# Designing a nanobody against a plant kinase domain

The target is a protein kinase domain-containing protein from Mesangiospermae.

Target sequence, possibly a single domain: MHYMAPEARMAAHKLSPKCDVYSFGIVLLEMLTGRTPDNGGINSDGKGLESFVRKAFRQRRPLTEIIDPMLLQEVHAKKQVVRAFHIALNCTELDPEVRPKMRLVSDSLDRI

Starting nanobody, numbered sequentially like the target: EVQLVESGGGLVQAGGSLRLSCVASGIDIDGLWMAWYRQPPGNERDWVATIEGDDTYYADSVKGRFTVSRDNAKNTLYLQMNSLEPEDTATYYCWDFGDRIWGQGTLVTVSS

In silico complex, binder last:
């Protein structure tokens, strides 16, 4: 449910490879933040983790409040975390046509 | 309503310089995580640069040649592009992490 792309939740016949890209983006956000997609009671509208992360950026919250502390242990990790957030947020775009193809997602991850 | 409007693109010879602007309205860009992307003809959008506070991050292909900055008083994000190469030919977009808003883009063409 919480990993499912919004268009798939509204109509099952709108399933496409871009739905898988969205689900992958949510998994990546979970890995980056250490939070489940349900995110503790603010998910009644089905937007959960993705909406939480975007709101945190809109509120200018420091990265240390958003990411899993285990990811900050390496001196070079900040650029990698920033790049991974780029990928995750592009994957979780509401419009499936704006989301990258999975091949580009994979290539982008290899270049982190 | 949040809007991002890119400008400053054009035709330039290899080795030349351009400065792109992204004027934001409906949102104050001070402290926001913002980025530049580019879409070469026939390709997907690819990341160029990110600014967060005073920190900047660049794709390897543009590091040392491009500089991202902002002017909070004008609510404008900039991309200074120096030593332009034909491979920099693309439509350039600005983007913010918190909103699902892409601008219309500005075309940069670098001739050999």
């Amino acid at each position: 449910m919480h990993y499912m792309a919004p268009e798939a939740r509204m109509a099952a016949h709108k399933l496409s490879p871009k739905c898988d890209v969205y689900s992958f983006g949510i998994v990546l956000l979970e890995m980056l933040t250490g939070r489940t997609p349900d995110n503790g009671g603010i998910n009644s509208d089905g937007k959960g983790l993705e909406s939480f992360v975007r709101k945190a950026f809109r509120q200018r919250r420091p990265l240390t409040e958003i990411i899993d502390p285990m990811l900050l242990q390496e001196v070079h990790a900040k650029k990698q975390v920033v790049r991974a957030f780029h990928i995750a947020l592009n994957c979780t775009e509401l419009d499936p046509e704006v989301r990258p193809k999975m091949r580009l997602v994979s290539d982008s991850l290899d270049r982190i | 309503e949040v809007q991002l409007v890119e400008s400053g693109g054009g035709l330039v010879q290899a080795g030349g310089s351009l400065r792109l602007s992204c004027v934001a309205s409906g949102i104050d860009i001070d402290g926001l995580w913002m980025a530049w992307y580019r879409q070469p003809p026939g390709n997907e959008r690819d990341w160029v640069a990110t600014i967060e506070g005073d920190d900047t991050y660049y794709a390897d292909s543009v590091k040392g040649r491009f500089t991202v900055s902002r002017d909070n008083a004008k609510n404008t994000l900039y991309l200074q592009m120096n030593s332009l190469e034909p491979e920099d030919t693309a439509t350039y977009y600005c983007w913010d992490f918190g909103d699902r808003i892409w601008g219309q883009g500005t075309l940069v063409t670098v001739s050999s």

All structures here are computed, and every change in binding is a prediction rather than a measurement.

## 1. D30Y/G98Y

Both binder residues use their backbones to hydrogen bond with the target: D30 in CDR1 with R60, and G98 in CDR3 with R58.

The variant comes out far behind in the prediction, with no reliable placement on the target. The starting sequence remains the working design. A backbone bond depends on loop shape, which either tyrosine could disturb.

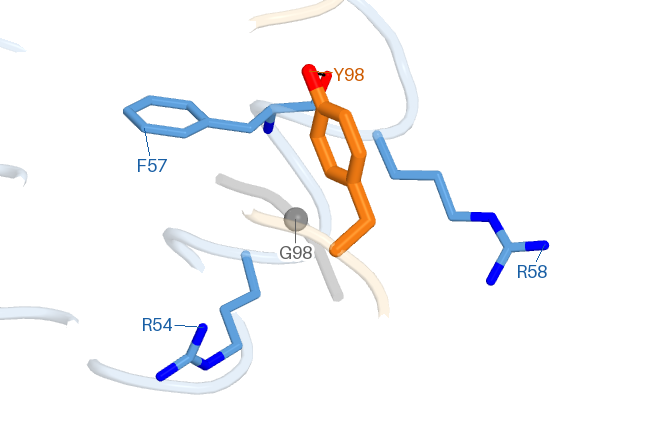
G98Y near target R54, F57 and R58, with the old side chain gray, the new one orange and target residues blue. Here and below, any dashes link polar atoms that lie close in one sampled model; the text counts only contacts that most of the models share.

## 2. A35T/G98W

Binder A35, in CDR1, only grazes target H86. G98 is again changed, this time to the largest side chain.

The prediction puts this pair far behind, and it is dropped. No dependable complex forms. Glycine can adopt backbone angles and fit spaces that tryptophan cannot, though T35 may also contribute.

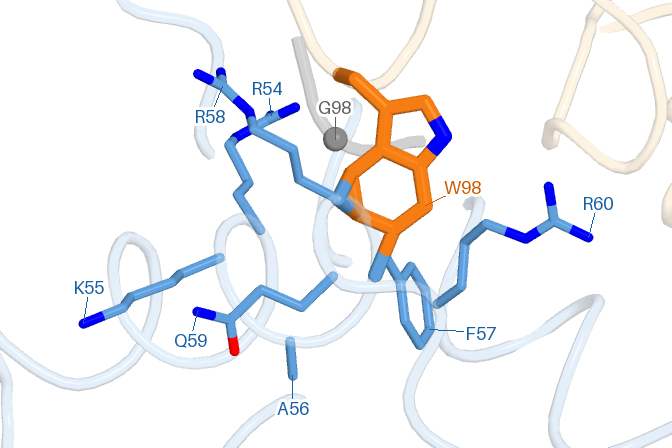
G98W beside the target stretch from R54 to R60.

## 3. L32I/E52N

Binder L32, in CDR1, lies against target R58 and R60. E52, in CDR2, forms a salt bridge with target K78.

The result is level with the working design, which stays unchanged. I32 keeps only R60, N52 has no lasting partner, and binder T50 gains contact with target V82. The E52 bridge may be dispensable, perhaps because binder D55 also pairs with K78, or gains and losses may cancel.

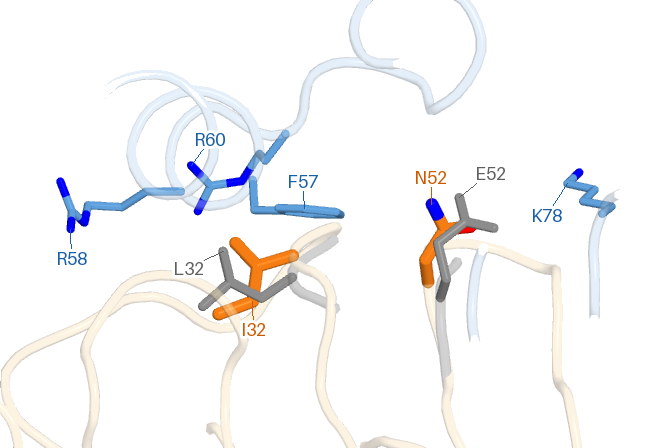
L32I and E52N with target F57, R58, R60 and K78.

## 4. W95L/G98W

In the binder's CDR3, W95 rests on target H86 and L89, while G98 bonds through its backbone to target R58.

This variant falls far behind in the prediction and is set aside. Its position on the target is uncertain. Leucine offers less surface than tryptophan, but G98W, shared with round 2, could be enough to explain the result.

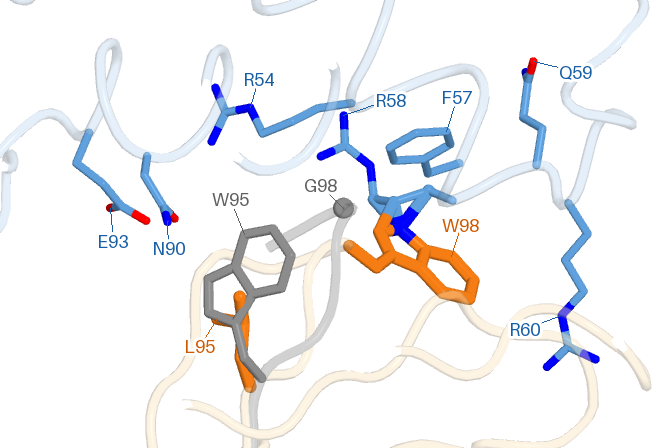
G98W and W95L among target R54, F57, R58, R60, N90 and E93.

## 5. G31P/G98S

Two binder glycines change: G31, at the edge of target R60, and G98, hydrogen bonded to target R58.

Again the variant comes out far behind, without a trustworthy pose, and neither mutation is kept. Serine is small, so position 98 may need glycine's flexibility as well as its size. Proline, however, could independently distort CDR1.

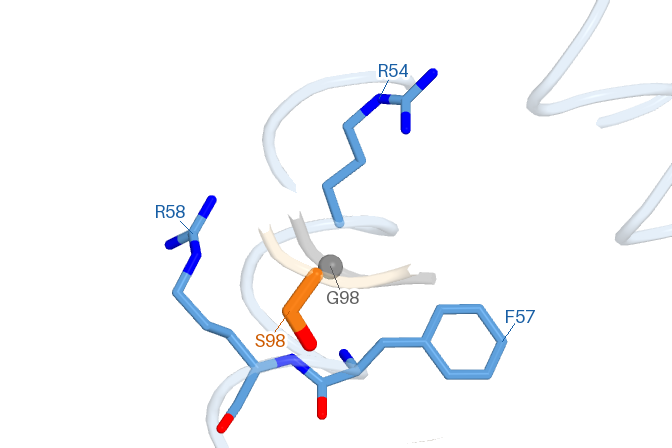
G98S laid onto the earlier design's pose, near target R54, F57 and R58.

## 6. Y57I/R100G

Binder Y57, in CDR2, covers target K79 and V82. R100, in CDR3, forms a salt bridge with target E50 and leans on L94 and R54, bringing its positive charge close to that of R54.

The pair comes out ahead in the prediction and becomes the working design. I57 keeps both contacts, G100 just brushes target R54 and E93, and binder F97 gains a backbone hydrogen bond to R54. Relieving the repulsion plausibly outweighs losing the salt bridge, although isoleucine may share the credit.

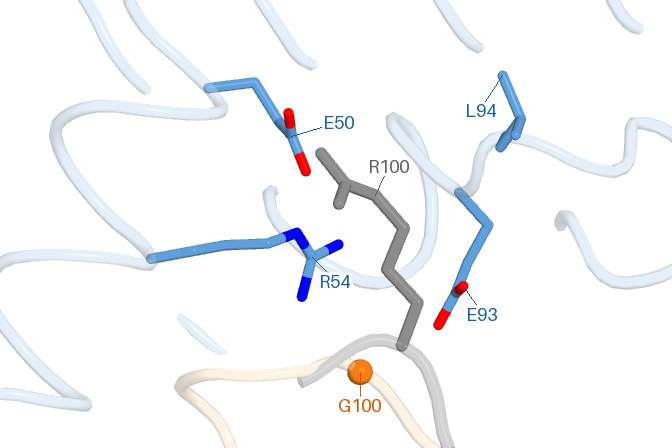
R100G with target E50, R54, E93 and L94.

## 7. F97N/D99Y

Besides its backbone bond to target R54, binder F97 sits among target F57, H86 and L89. Nearby, binder D99 lies along target R58 and forms a salt bridge with it.

The prediction leaves this variant far behind, and the working design stands. No credible pose emerges. Small, polar asparagine is probably a poor match for this largely hydrophobic patch, though the effect of Y99 cannot be separated out.

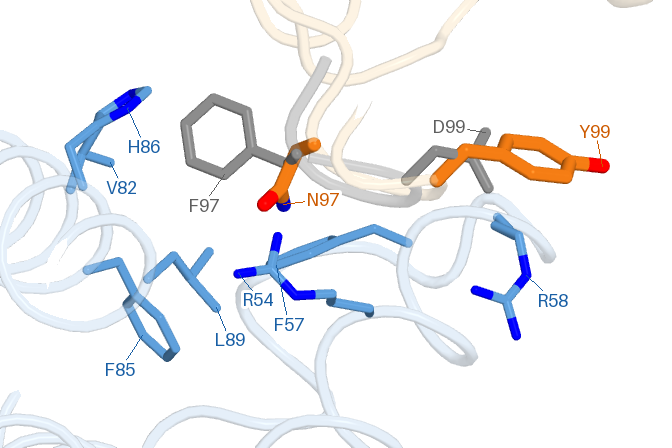
F97N and D99Y with target R54, F57, R58, V82, F85, H86 and L89.

## 8. W33Y/D99Q

Binder W33, in CDR1, contacts the hydrophobic target residues F57, L63 and V82. D99 supplies the salt bridge to target R58.

This combination moves ahead in the prediction, and both mutations are carried forward. Y33 reaches the same residues with a smaller ring, Q99 only skims target R54 and R58, and binder Y37 settles against target N90. The contacts do not clearly explain the gain, but they suggest that the R58 salt bridge is not essential.

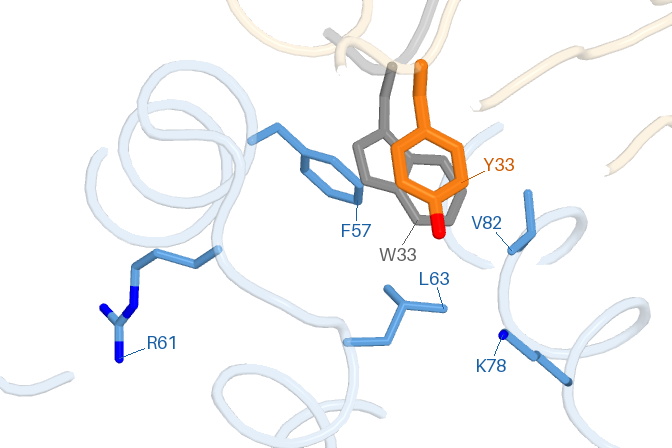
W33Y with target F57, R61, L63, K78 and V82.

## 9. L32D/D96Y

Binder L32 rests against target R58 and R60, while D96, in CDR3, makes only slight contact with target R54.

Far behind in the prediction, the pair is discarded. The binder finds no well-defined position. Aspartate might seem suited to arginines, but their long stems also offer nonpolar surface that leucine can cover. Losing that packing, or crowding CDR3 with tyrosine, could be responsible.

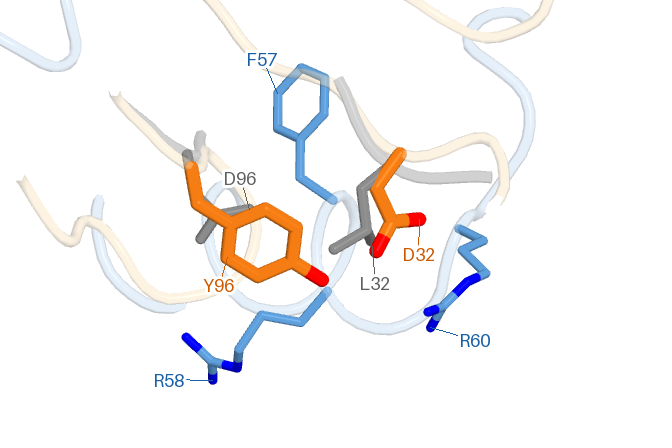
L32D and D96Y laid onto the earlier design's pose, near target F57, R58 and R60.

## 10. L32K/Q99D

Binder L32 again changes beside target R58 and R60. Q99, lightly touching target R54 and R58, returns to aspartate.

The variant comes out far behind and is not kept. K32 loses R58 and places its positive charge near R60, while D99 lies against R58 without restoring the salt bridge. Repulsion is a likely contributor. Across the variants at position 32, a hydrophobic side chain looks safer than either charge.

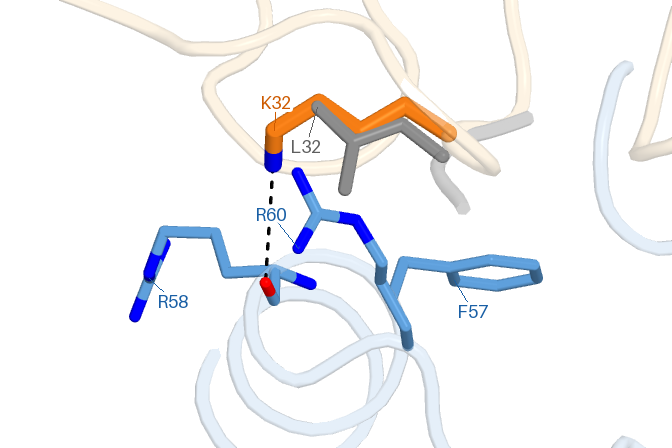
L32K with target F57, R58 and R60.

## 11. I57F/F97M

In the working design, binder I57 contacts target K79, V82 and R83. Binder F97 is surrounded by target F57, F85, H86 and L89, with its backbone bonded to R54.

The prediction places this pair ahead, making it the working design. M97 preserves the contacts of F97. Binder F57 trades R83 for K78, binder Y33 and D55 also close against K78, and binder W47 reaches target K79. Meanwhile Y33 leaves target L63 and binder Y37 leaves target H86.

Flexible methionine may let the binder shift while the new ring covers the lysine stems, but neither mutation is tested alone.

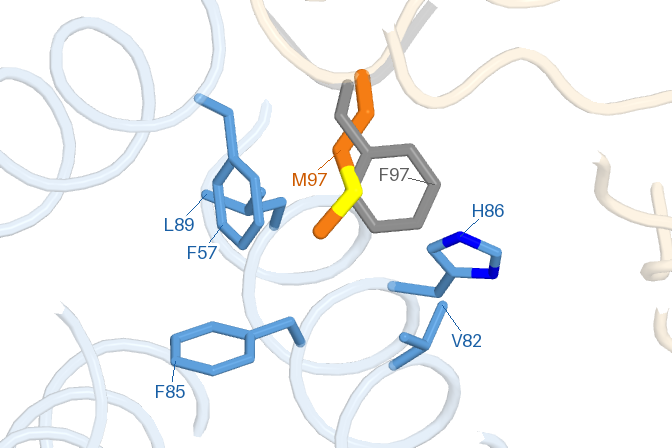
F97M among target F57, V82, F85, H86 and L89.

## 12. F57Y/M97F

Both binder positions return to their starting residues. F57 currently covers target K78, K79 and V82, and M97 occupies the patch around target F85 and L89.

The reversal comes out behind, so F57 and M97 stay. Y57 misses K78, and the packing of binder Y33 and D55 on K78 and W47 on K79 disappears. Binder Y37 regains target H86. Together with round 11, this suggests that close packing around the lysines matters more than the Y37 contact with H86.

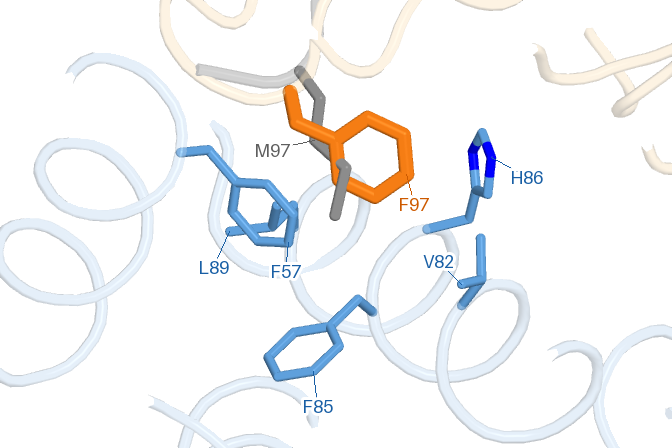
M97F among target F57, V82, F85, H86 and L89.

## 13. G31N/Q99D

Binder G31 lies at the fringe of target R60, and Q99 now rests against target R58.

In the prediction this variant lands behind the working design, which is retained. N31 adds no real contact. D99 restores the salt bridge to R58, but binder Y33, W47 and D55 lose their packing on target K78 and K79. An added ion pair apparently need not compensate for a looser fit elsewhere.

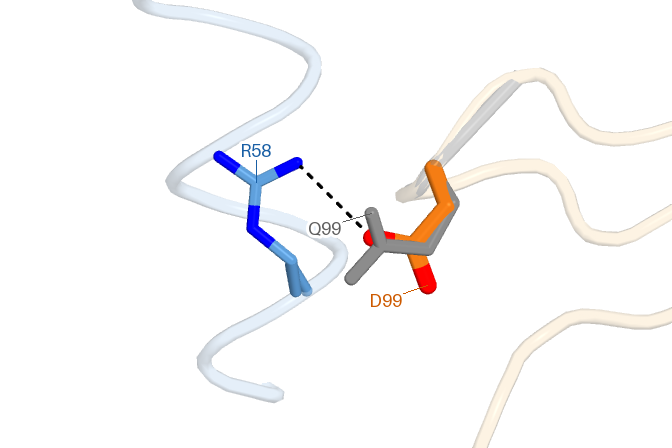
Q99D beside target R58.

## 14. G31Q/Y33V

Both mutations fall in the binder's CDR1, where G31 grazes target R60 and Y33 spans target F57, K78 and V82.

The pair comes out behind and is dropped. Q31 makes fuller contact with R60, but V33 reaches only target F57. Binder L32 also loses target R58, and W47 loses K79. Valine is probably too short to span this surface, though replacing the glycine may cost something too.

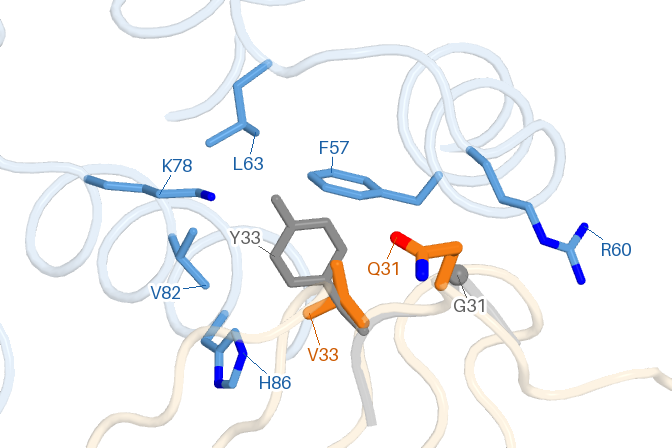
Y33V and G31Q with target F57, R60, L63, K78, V82 and H86.

## 15. W95Y/G98R

Binder W95 lies against target H86, and G98 still holds its backbone bond to target R58.

This variant trails far behind in the prediction, with no convincing complex, and is not adopted. Arginine would add positive charge beside target arginines. Yet neutral replacements at position 98 fared similarly, so loss of glycine is the simpler inference. The tolerance of position 95 remains unresolved.

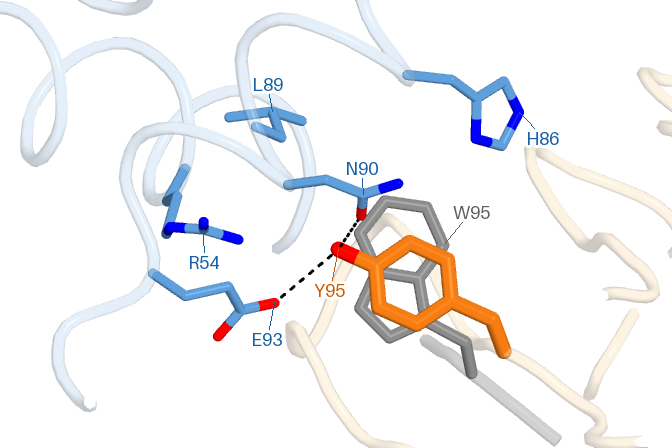
W95Y with target R54, H86, L89, N90 and E93.

## 16. G31Q/E52D

Binder G31 sits just within reach of target R60. E52 forms a salt bridge with target K78, and its replacement keeps the charge on a shorter side chain.

The prediction puts the variant behind, leaving the working design unchanged. D52 keeps the bridge and Q31 only brushes R60. However, binder D28 loses its backbone bond to R60, L32 loses target R58, and Y33 loses K78. These losses all lie in CDR1, hinting that Q31 unsettles the loop.

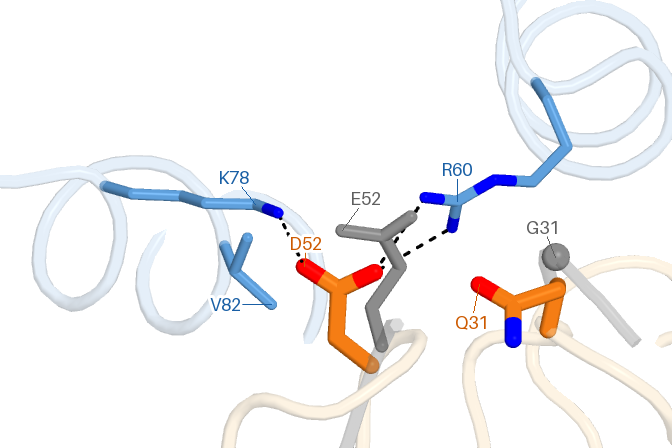
E52D and G31Q with target R60, K78 and V82.

## 17. G31N/Y33W

Binder G31, marginally touching target R60, becomes asparagine. Y33, across target F57, K78 and V82, reverts to tryptophan.

The variant comes out far behind and is discarded. N31 stays marginal, while W33 recovers target L63 at the expense of K78. Binder L32, W47 and D55 lose packing on target R58, K79 and K78, respectively. G31N accompanied a smaller setback in round 13, so tryptophan may be too bulky for this arrangement.

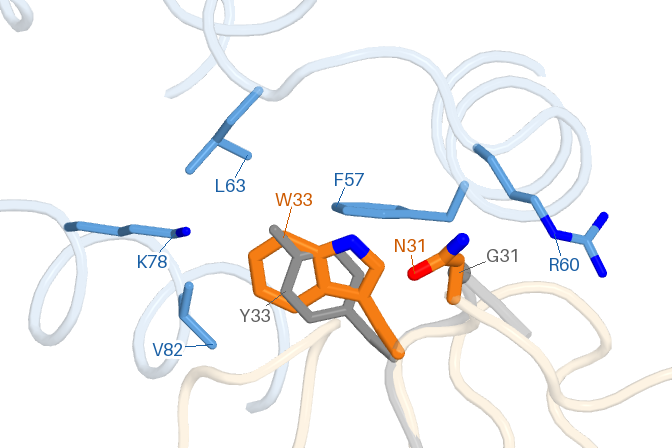
Y33W and G31N with target F57, R60, L63, K78 and V82.

## The resulting design

The best design overall comes from round 11. It carries W33Y/Y57F/F97M/D99Q/R100G and comes out far ahead of the start in the prediction, with a confidently modelled interface.

Final nanobody: EVQLVESGGGLVQAGGSLRLSCVASGIDIDGLYMAWYRQPPGNERDWVATIEGDDTFYADSVKGRFTVSRDNAKNTLYLQMNSLEPEDTATYYCWDMGQGIWGQGTLVTVSS

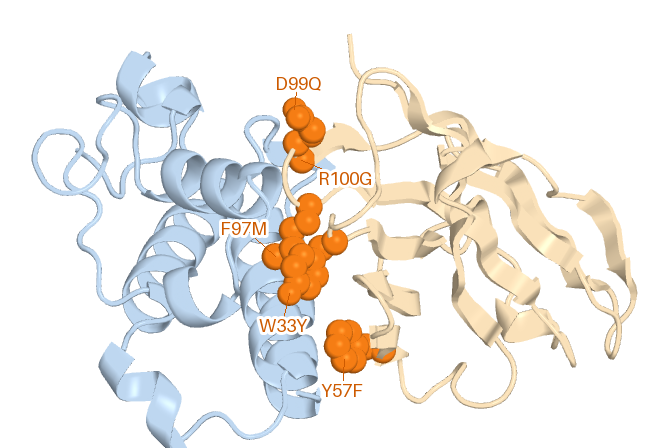
The whole final complex, with the target pale blue, the binder pale orange and side chains that differ from the start as orange spheres.

## What this target wants from a binder

Every round changes a pair of residues, so preferences at single positions are inferences.

The predictions favor hydrophobic coverage of the target's helices. Binder M97 fits among target F57, F85, H86 and L89, with W95 against H86. Binder Y33 and F57 cover target V82 and K78, while F57 and W47 reach K79. A flexible nonpolar residue at 97, a medium-sized ring at 33 and phenylalanine at 57 form the preferred combination.

Along the target's R54, R58 and R60, the predictions favor backbone hydrogen bonds from binder positions 28, 30, 97 and 98. They also favor leucine or isoleucine at 32, neutral glutamine at 99 and glycine at 100. The glycines at 31 and especially 98 are best kept, since every variant replacing either falls behind.

Acidic binder residues E52 and D55 pair with target K78, although the E52 bridge appears dispensable. Untested framework contacts complete the interface: binder Y37 with target N90, E44 with K101 and L104, D46 with R111, and W102 with E93 and V98.

The predictions argue against positive charge beside the target's arginines, aspartate at binder position 32, a small polar residue at 97, and valine or tryptophan at 33. They favor preserving loop shape and close packing over adding a salt bridge.